Engineer: The target is 7,8-dihydroneopterin aldolase from Sphingobacterium: MGSITQEVALQKVRFFSPIGYYKEERILGNEFFVDVVVRFPFGNANTEDLSNTINYGELYNLVYEVMKKERRLLESAAEEILSKIQNRYPFVDEARVSVHKTTPPFGHDHVQARVSLCYHR

The starting design is a 90-residue minibinder: MSVSEEYKEEARRRAEELVEELGEEYGLDLDVEVEFEGLTVDFIFEVEKDGDSLILIHTGKAPAEISERYLQFIRQLILQLVEAFQKMRQ

Predicted structure:
């Protein structure tokens, strides 16, 4: 019997965070969007029961706690989010985190920092 | 195996009713897309207000029938999205 993989995701999660290489950026803050996806075995668990899935509010709070910390590099934030997911949800087979900085200000430029990290077990 | 077209139509209708009801209750623009692949169902919820948005995706196994318990489960997914969205906007 094949297994079904369950996916839980939040997308377009917006943060204003003190993350940036220069101190002035961290004082002013930058706008970021975070996508997070986690995949885990579905098994025979009852799909009508929230206890058999990941709580989205908890997942949001996990991301928020990382994104609120002052730091220089997006990679550091993305790595911490993945680590917290792995620690909190050790049953997860795959997780992907993308952190997208939408500043530089004003205009249509494509000079945006984006980090996407994934782990597999 | 796959769910029937009748099942798919009922699931979409009931999910759309829930987002409409909760959208009116919380003053939010809620929407849902329901996609099926075999016995797998994807719920894609989106909330919008004043230029802000958030998306919640839930993939799971479609139950044999669309019971009241299943509808409460879907309602709770929407409420989790609403809670996260309100926190995001604070």
């Amino acid at each position: 019997m094949g297994s079904i993989t369950q996916e839980v995701a939040l997308q377009k999660v917006r943060f204003f965070s003190p993350i940036g290489y220069y101190k002035e950026e961290r004082i002013l803050g930058n706008e970021f969007f975070v996508d997070v996806v986690v995949r885990f075995p579905f098994g025979n668990a009852n799909t009508e029961d929230l206890s058999n899935t990941i709580n989205y509010g908890e997942l949001y709070n996990l991301v928020y706690e990382v994104m609120k910390k002052e730091r220089r590099l997006l990679e550091s934030a993305a790595e911490e989010i993945l680590s917290k997911i792995q620690n909190r949800y050790p049953f997860v087979d795959e997780a992907r985190v993308s952190v997208h900085k939408t500043t530089p200000p004003f205009g249509h430029d494509h000079v945006q920092a984006r980090v996407s990290l994934c782990y597999h077990r | 195996m796959s769910v029937s077209e009748e099942y798919k139509e009922e699931a979409r209708r009931r999910a759309e009713e829930l987002v409409e009801e909760l959208g009116e209750e919380y003053g939010l623009d809620l929407d849902v897309e329901v996609e099926f692949e075999g016995l797998t169902v994807d719920f894609i919820f989106e909330v919008e207000k004043d230029g802000d948005s958030l998306i919640l995706i839930h993939t799971g196994k479609a139950p044999a029938e669309i019971s009241e318990r299943y509808l409460q489960f879907i309602r709770q997914l929407i409420l989790q999205l609403v809670e996260a969205f309100q926190k995001m906007r604070q």

Where do they meet?

Analyst: The binder's third strand pairs with a target strand, making backbone hydrogen bonds to Glu7, Ala9 and Gln11. The binder's second helix covers the target loop from Glu48 to Leu50 and the target's helical residues Tyr56 and Tyr60. Every structure and outcome here is computed, and none is measured.

Engineer: Taking the start as the current lead, what does Ile57→Phe/Gln80→Arg do?

Analyst: It is expected to reduce affinity. Binder Ile57, on the third strand, rests against target Ala9 and Gln11, while Gln80 on the binder's helix lies against target Tyr56 and hydrogen-bonds to its backbone. The variant has no reliable pose. Either larger side chain might fit poorly, but their effects cannot be separated.

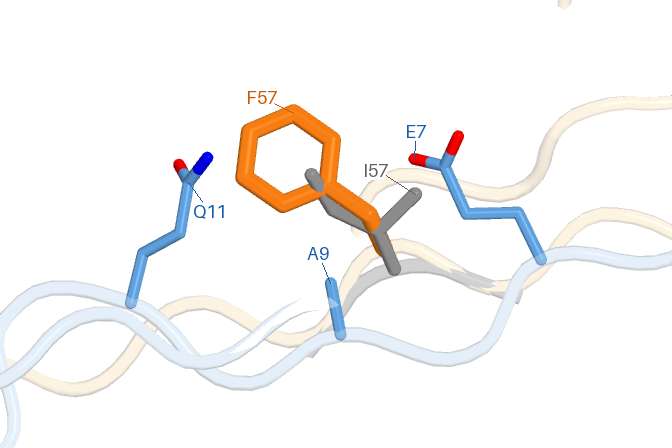
Ile57→Phe is overlaid on the earlier pose near target Glu7, Ala9 and Gln11, with the old side chain gray, the new one orange and target residues blue. Each close-up shows one of several predicted models, with close polar atoms joined by dashes; some don't hold up in repeat predictions, and the text doesn't count them.

Engineer: What about Ile55→Leu, on the same strand?

Analyst: This substitution is expected to reduce affinity sharply. Binder Ile55 pairs with the backbone of target Gln11 and touches both Gln11 and Lys12. Leucine only moves a branch point, yet the design cannot be placed with confidence, so no new contacts explain the drop.

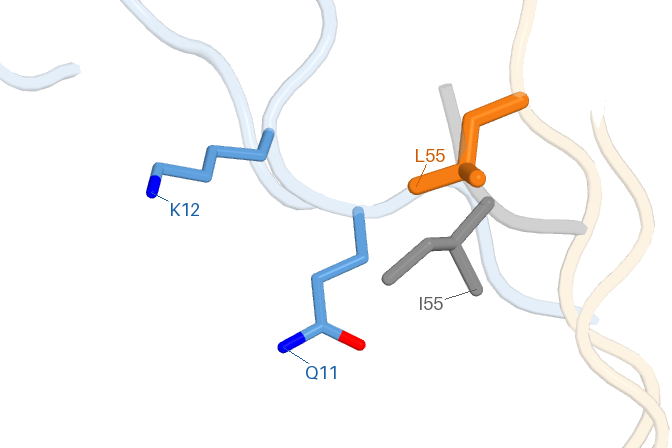
Ile55→Leu is shown with target Gln11 and Lys12.

Engineer: And Lys61→Val, farther along?

Analyst: Predicted affinity is about the same, and the current lead stays. Binder Lys61 lies against target Phe42, and its backbone hydrogen-bonds to target Thr47. Valine only grazes Thr47, and binder Glu46 loses its salt bridge to target Lys12, suggesting that these contacts are dispensable.

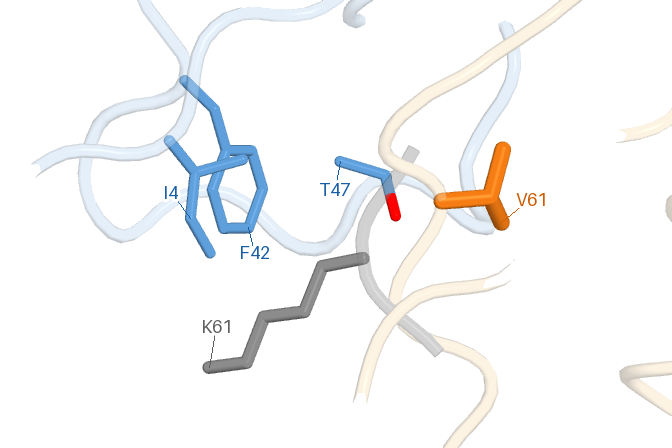
Lys61→Val appears beside target Ile4, Phe42 and Thr47.

Engineer: How does Ile55→Glu/Leu56→Val compare?

Analyst: Affinity is expected to hold steady, so neither is kept. Glutamate preserves the backbone pairing with target Gln11 but gives up the packing there. Valine still touches target Tyr56 but no longer reaches Leu10, and binder Glu46 and Ser53 release target Lys12. The contacts do not explain why this pair is tolerated when leucine at 55 is not.

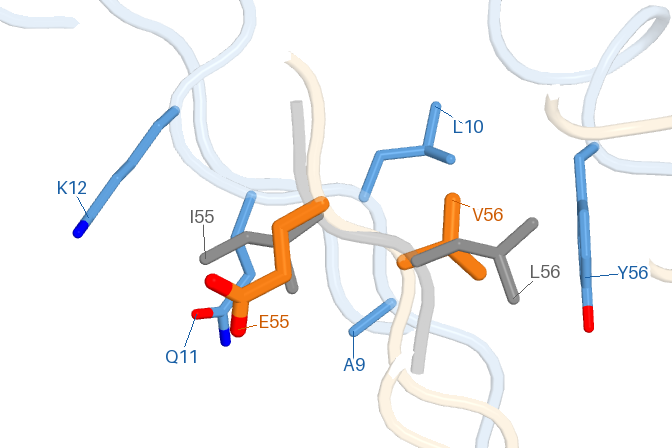
Ile55→Glu/Leu56→Val is drawn with target Ala9, Leu10, Gln11, Lys12 and Tyr56.

Engineer: What happens with Phe73→Tyr, in the second helix?

Analyst: That is expected to reduce affinity greatly. Binder Phe73 sits against target Glu48, Asp49 and Leu50, and the tyrosine design yields no dependable pose. Perhaps a hydroxyl on the tip of a rigid ring finds neither room nor a partner in that loop.

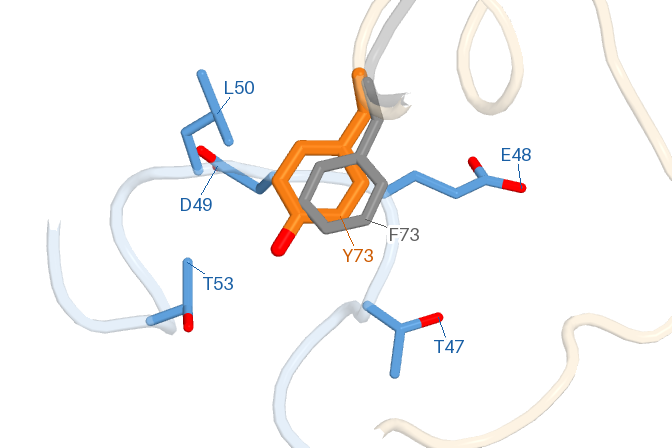
Phe73→Tyr is overlaid on the earlier pose near target Thr47, Glu48, Asp49, Leu50 and Thr53.

Engineer: And Ile57→Ser/Phe73→Gln?

Analyst: Little change in affinity is predicted, and the start remains the current lead. Serine keeps the backbone bonds to target Ala9 and Tyr56 without isoleucine's packing. Glutamine hydrogen-bonds to target Asp49 and the Leu50 backbone, while nearby binder residues lose contacts with target Glu48. A flexible polar side chain may be able to substitute hydrogen bonds for the ring's packing.

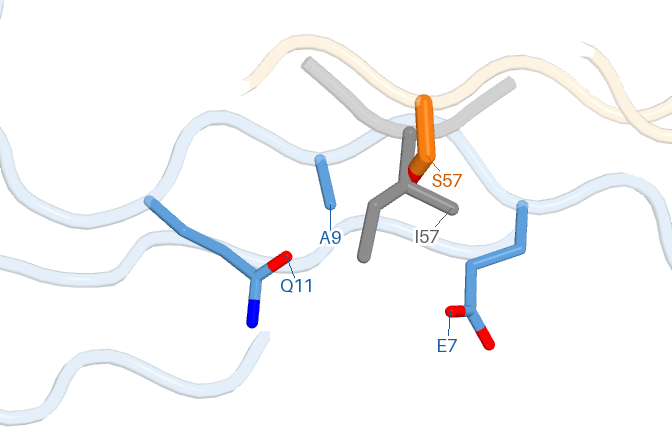
Ile57→Ser is shown with target Glu7, Ala9 and Gln11.

Engineer: What does Thr59→Lys do on the third strand?

Analyst: It is expected to enhance affinity substantially, and this design becomes the current lead. Both residues pair with the backbone of target Glu7 and lie against it, while a backbone hydrogen bond to target Gln6 disappears. A positive charge near that glutamate plausibly helps, but no salt bridge is modelled, so the contacts alone do not account for the gain.

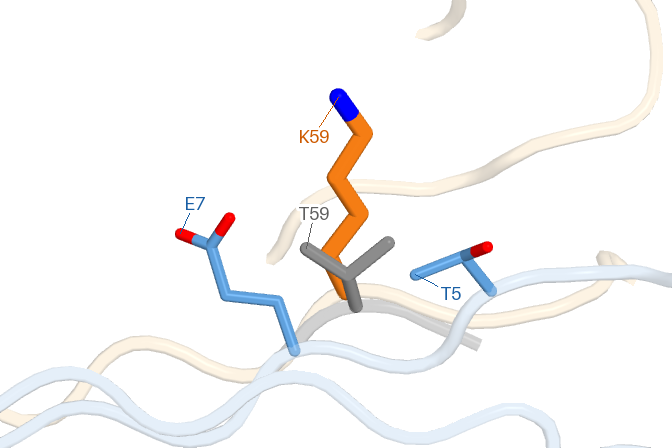
Thr59→Lys appears beside target Thr5 and Glu7.

Engineer: With Lys59 in place, what about Leu54→Phe?

Analyst: The substitution is expected to reduce affinity. Binder Leu54, early in the third strand, touches target Val13. Phenylalanine keeps that contact and adds target Lys12, but binder Ser53 loses its hydrogen bond to that lysine. The ring may disturb the local fit.

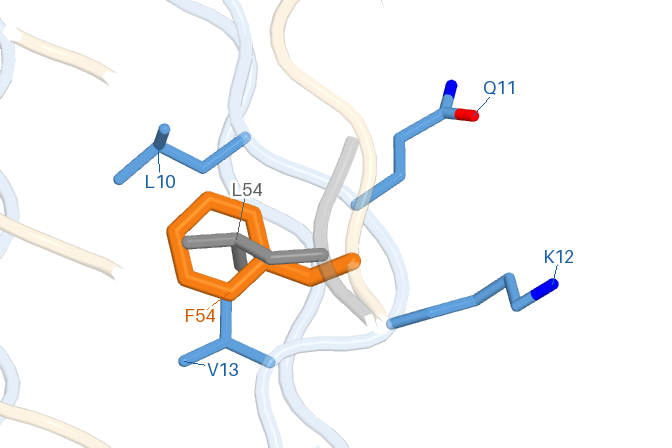
Leu54→Phe is drawn with target Leu10, Gln11, Lys12 and Val13.

Engineer: How does Ile55→Thr fare?

Analyst: It too is expected to reduce affinity. Threonine retains the pairing and packing with target Gln11 but loses Lys12, as does binder Ser53. The design with glutamate at 55 loses these contacts without a predicted penalty, so they are not a sufficient explanation.

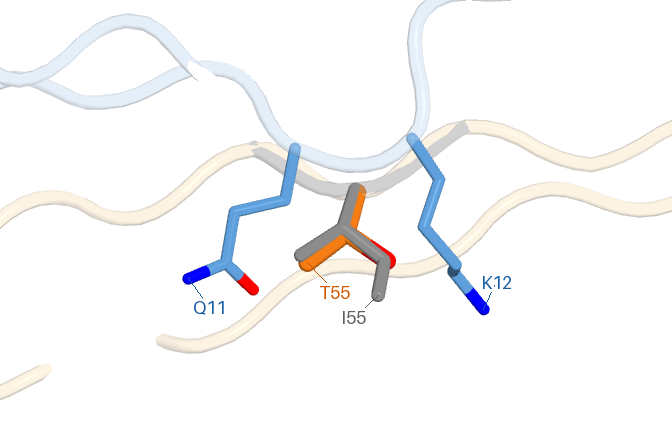
Ile55→Thr is shown beside target Gln11 and Lys12.

Engineer: And Leu54→Tyr/Met88→Ala?

Analyst: Together they are expected to reduce affinity sharply. Binder Met88, near the end of the second helix, contacts target Val13, Arg14 and Tyr60, sharing Val13 with binder Leu54. No trustworthy pose emerges. Tyrosine might crowd this patch, or alanine might leave it underfilled.

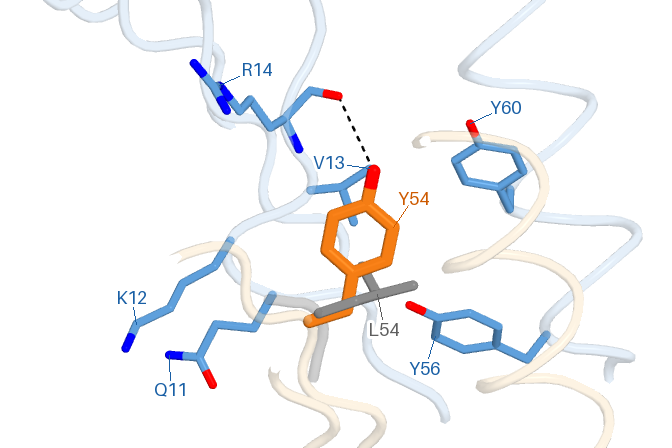
Leu54→Tyr appears with target Gln11, Lys12, Val13, Arg14, Tyr56 and Tyr60.

Engineer: What comes of Ser67→Ala/Ala84→Ile?

Analyst: This pair is expected to reduce affinity by a wide margin. In the current lead, binder loop residue Ser67 only brushes target Glu48, and Ala84 on the binder's helix touches target Tyr60. The variant's placement is uncertain, and neither substitution can be blamed alone.

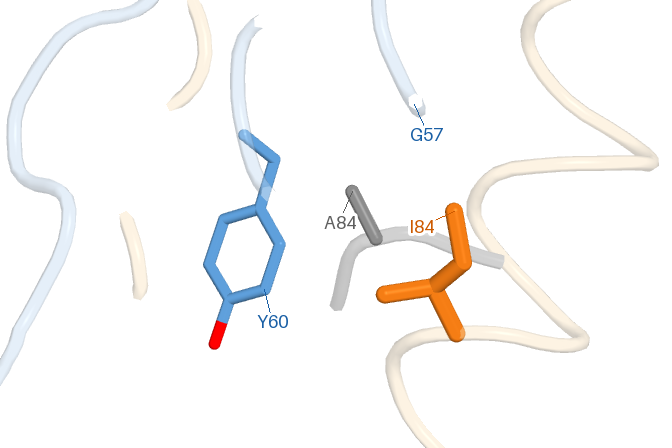
Ala84→Ile is overlaid on the earlier pose beside target Gly57 and Tyr60.

Engineer: What about Met88→Ile by itself?

Analyst: It is expected to reduce affinity greatly. Isoleucine keeps target Tyr60 but loses Val13 and Arg14. Binder Ser53 and His58 also lose contacts with target Lys12 and Thr53, respectively. Methionine's long, unbranched chain seems to provide the necessary reach, which would fit the alanine design too.

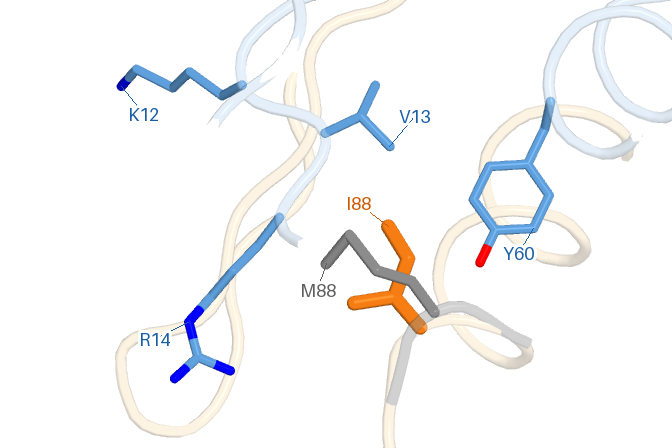
Met88→Ile is drawn with target Lys12, Val13, Arg14 and Tyr60.

Engineer: And the neighbouring Lys87→Arg?

Analyst: Predicted affinity is essentially unchanged, so lysine stays. Arginine keeps the contact with target Tyr60 and adds hydrogen bonds to target Asn61 and the Gly57 backbone. Those bonds may do little more than replace bonds to water.

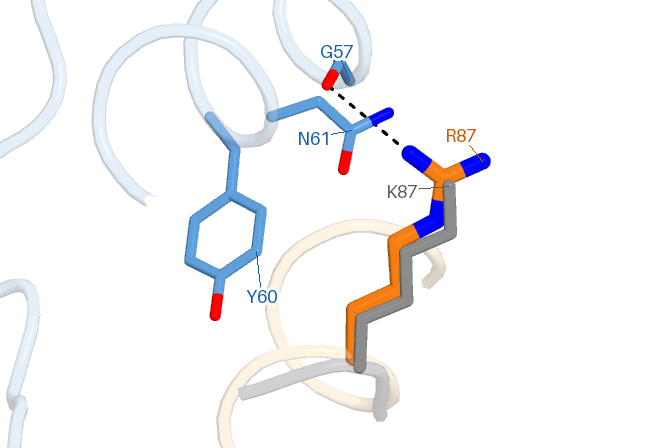
Lys87→Arg is shown with target Gly57, Tyr60 and Asn61.

Engineer: How does Asp42→Lys/Ala84→Ile compare?

Analyst: It is expected to enhance affinity, and both substitutions join the current lead. Binder Asp42, on the second strand, has no steady target contact, whereas lysine forms a salt bridge with target Glu7. Isoleucine extends alanine's contact with target Tyr60 to Leu10, Tyr56 and Gly57, though binder Met88 loses Tyr60. Charge pairing and fuller packing could both contribute. Neither is isolated, and the same isoleucine fares badly alongside Ser67→Ala.

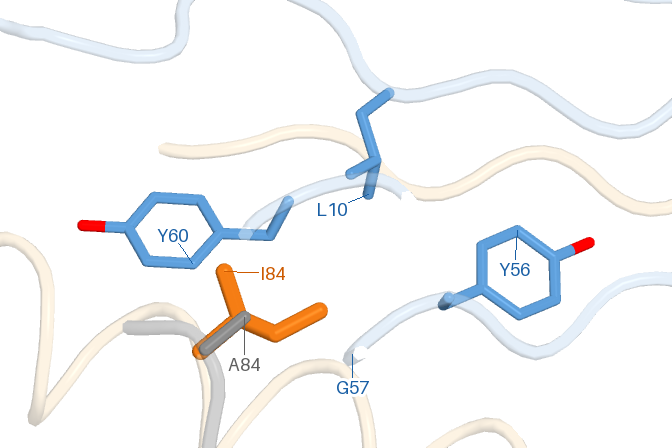
Ala84→Ile appears among target Leu10, Tyr56, Gly57 and Tyr60.

Engineer: From there, what does Lys61→Tyr do?

Analyst: Affinity is expected to stay level, and the substitution is not kept. Like lysine in the current lead, tyrosine touches target Ile4 and Phe42. It adds packing against target Met1 and Thr47, but the backbone bond to Thr47 goes, as does binder Phe73's contact there. Together with the valine design, this suggests a tolerant position.

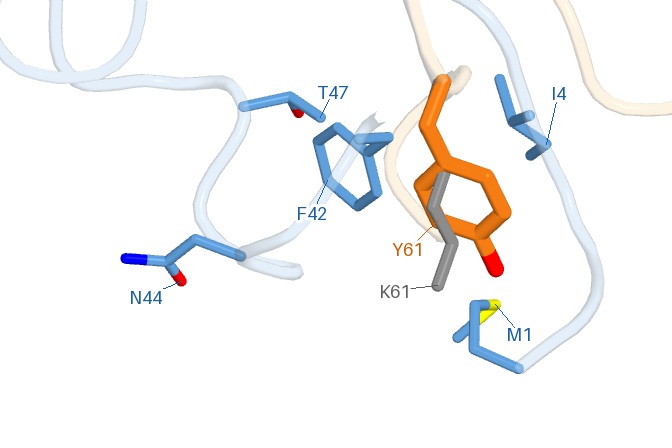
Lys61→Tyr is drawn with target Met1, Ile4, Phe42, Asn44 and Thr47.

Engineer: And Ser53→Glu/Leu56→Met?

Analyst: No appreciable change in affinity is predicted, so the current lead stands. Glutamate replaces serine's hydrogen bond to target Lys12 with a salt bridge, and methionine touches target Leu10 and Tyr56 as leucine does. Binder Lys42 and Glu46 lose their salt bridges, however, so gains and losses may cancel.

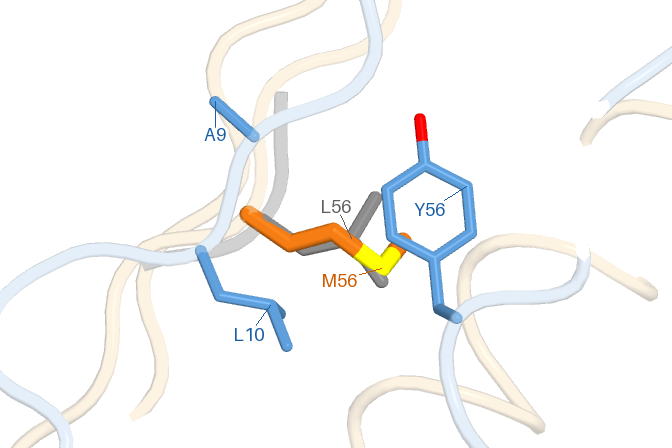
Leu56→Met is shown beside target Ala9, Leu10 and Tyr56.

Engineer: Which design is best overall?

Analyst: The one carrying Asp42→Lys/Thr59→Lys/Ala84→Ile, a combination expected to enhance affinity greatly over the start, with a confidently predicted interface: MSVSEEYKEEARRRAEELVEELGEEYGLDLDVEVEFEGLTVKFIFEVEKDGDSLILIHKGKAPAEISERYLQFIRQLILQLVEIFQKMRQ

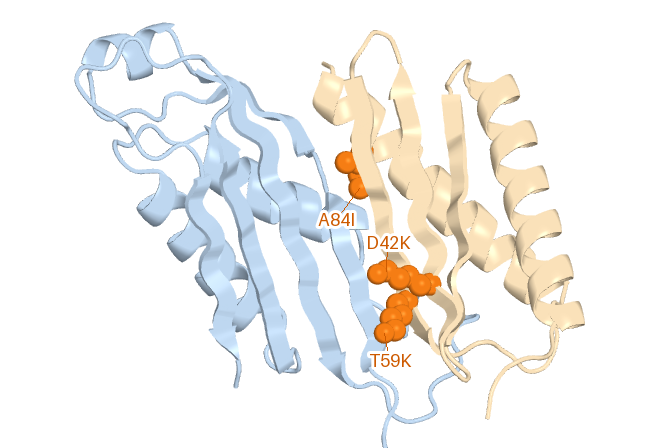
The whole final complex shows the target in pale blue and the binder in pale orange, with side chains that differ from the start as orange spheres.

Engineer: What does this target want from a binder?

Analyst: The predictions favor a strand whose positions 55, 57 and 59 pair with the backbone of target Gln11, Ala9 and Glu7, with positive charge near Glu7. Binder Lys59 has the clearest support, while Lys42 is supported only together with Ile84. Against target Leu10, Val13, Tyr56 and Tyr60, they favor hydrophobic side chains of suitable shape: leucine at 54, a nonpolar residue at 56, isoleucine at 84 in that combination, and a long methionine at 88. Binder Phe73 suits the target loop around Leu50, though glutamine is tolerated there alongside Ser57.

They disfavor aromatic rings at binder position 54, leucine or threonine in place of Ile55, tyrosine at 73 and shorter side chains at 88. Positions 61 and 87 appear more forgiving, and extra contacts there bring no predicted gain in affinity.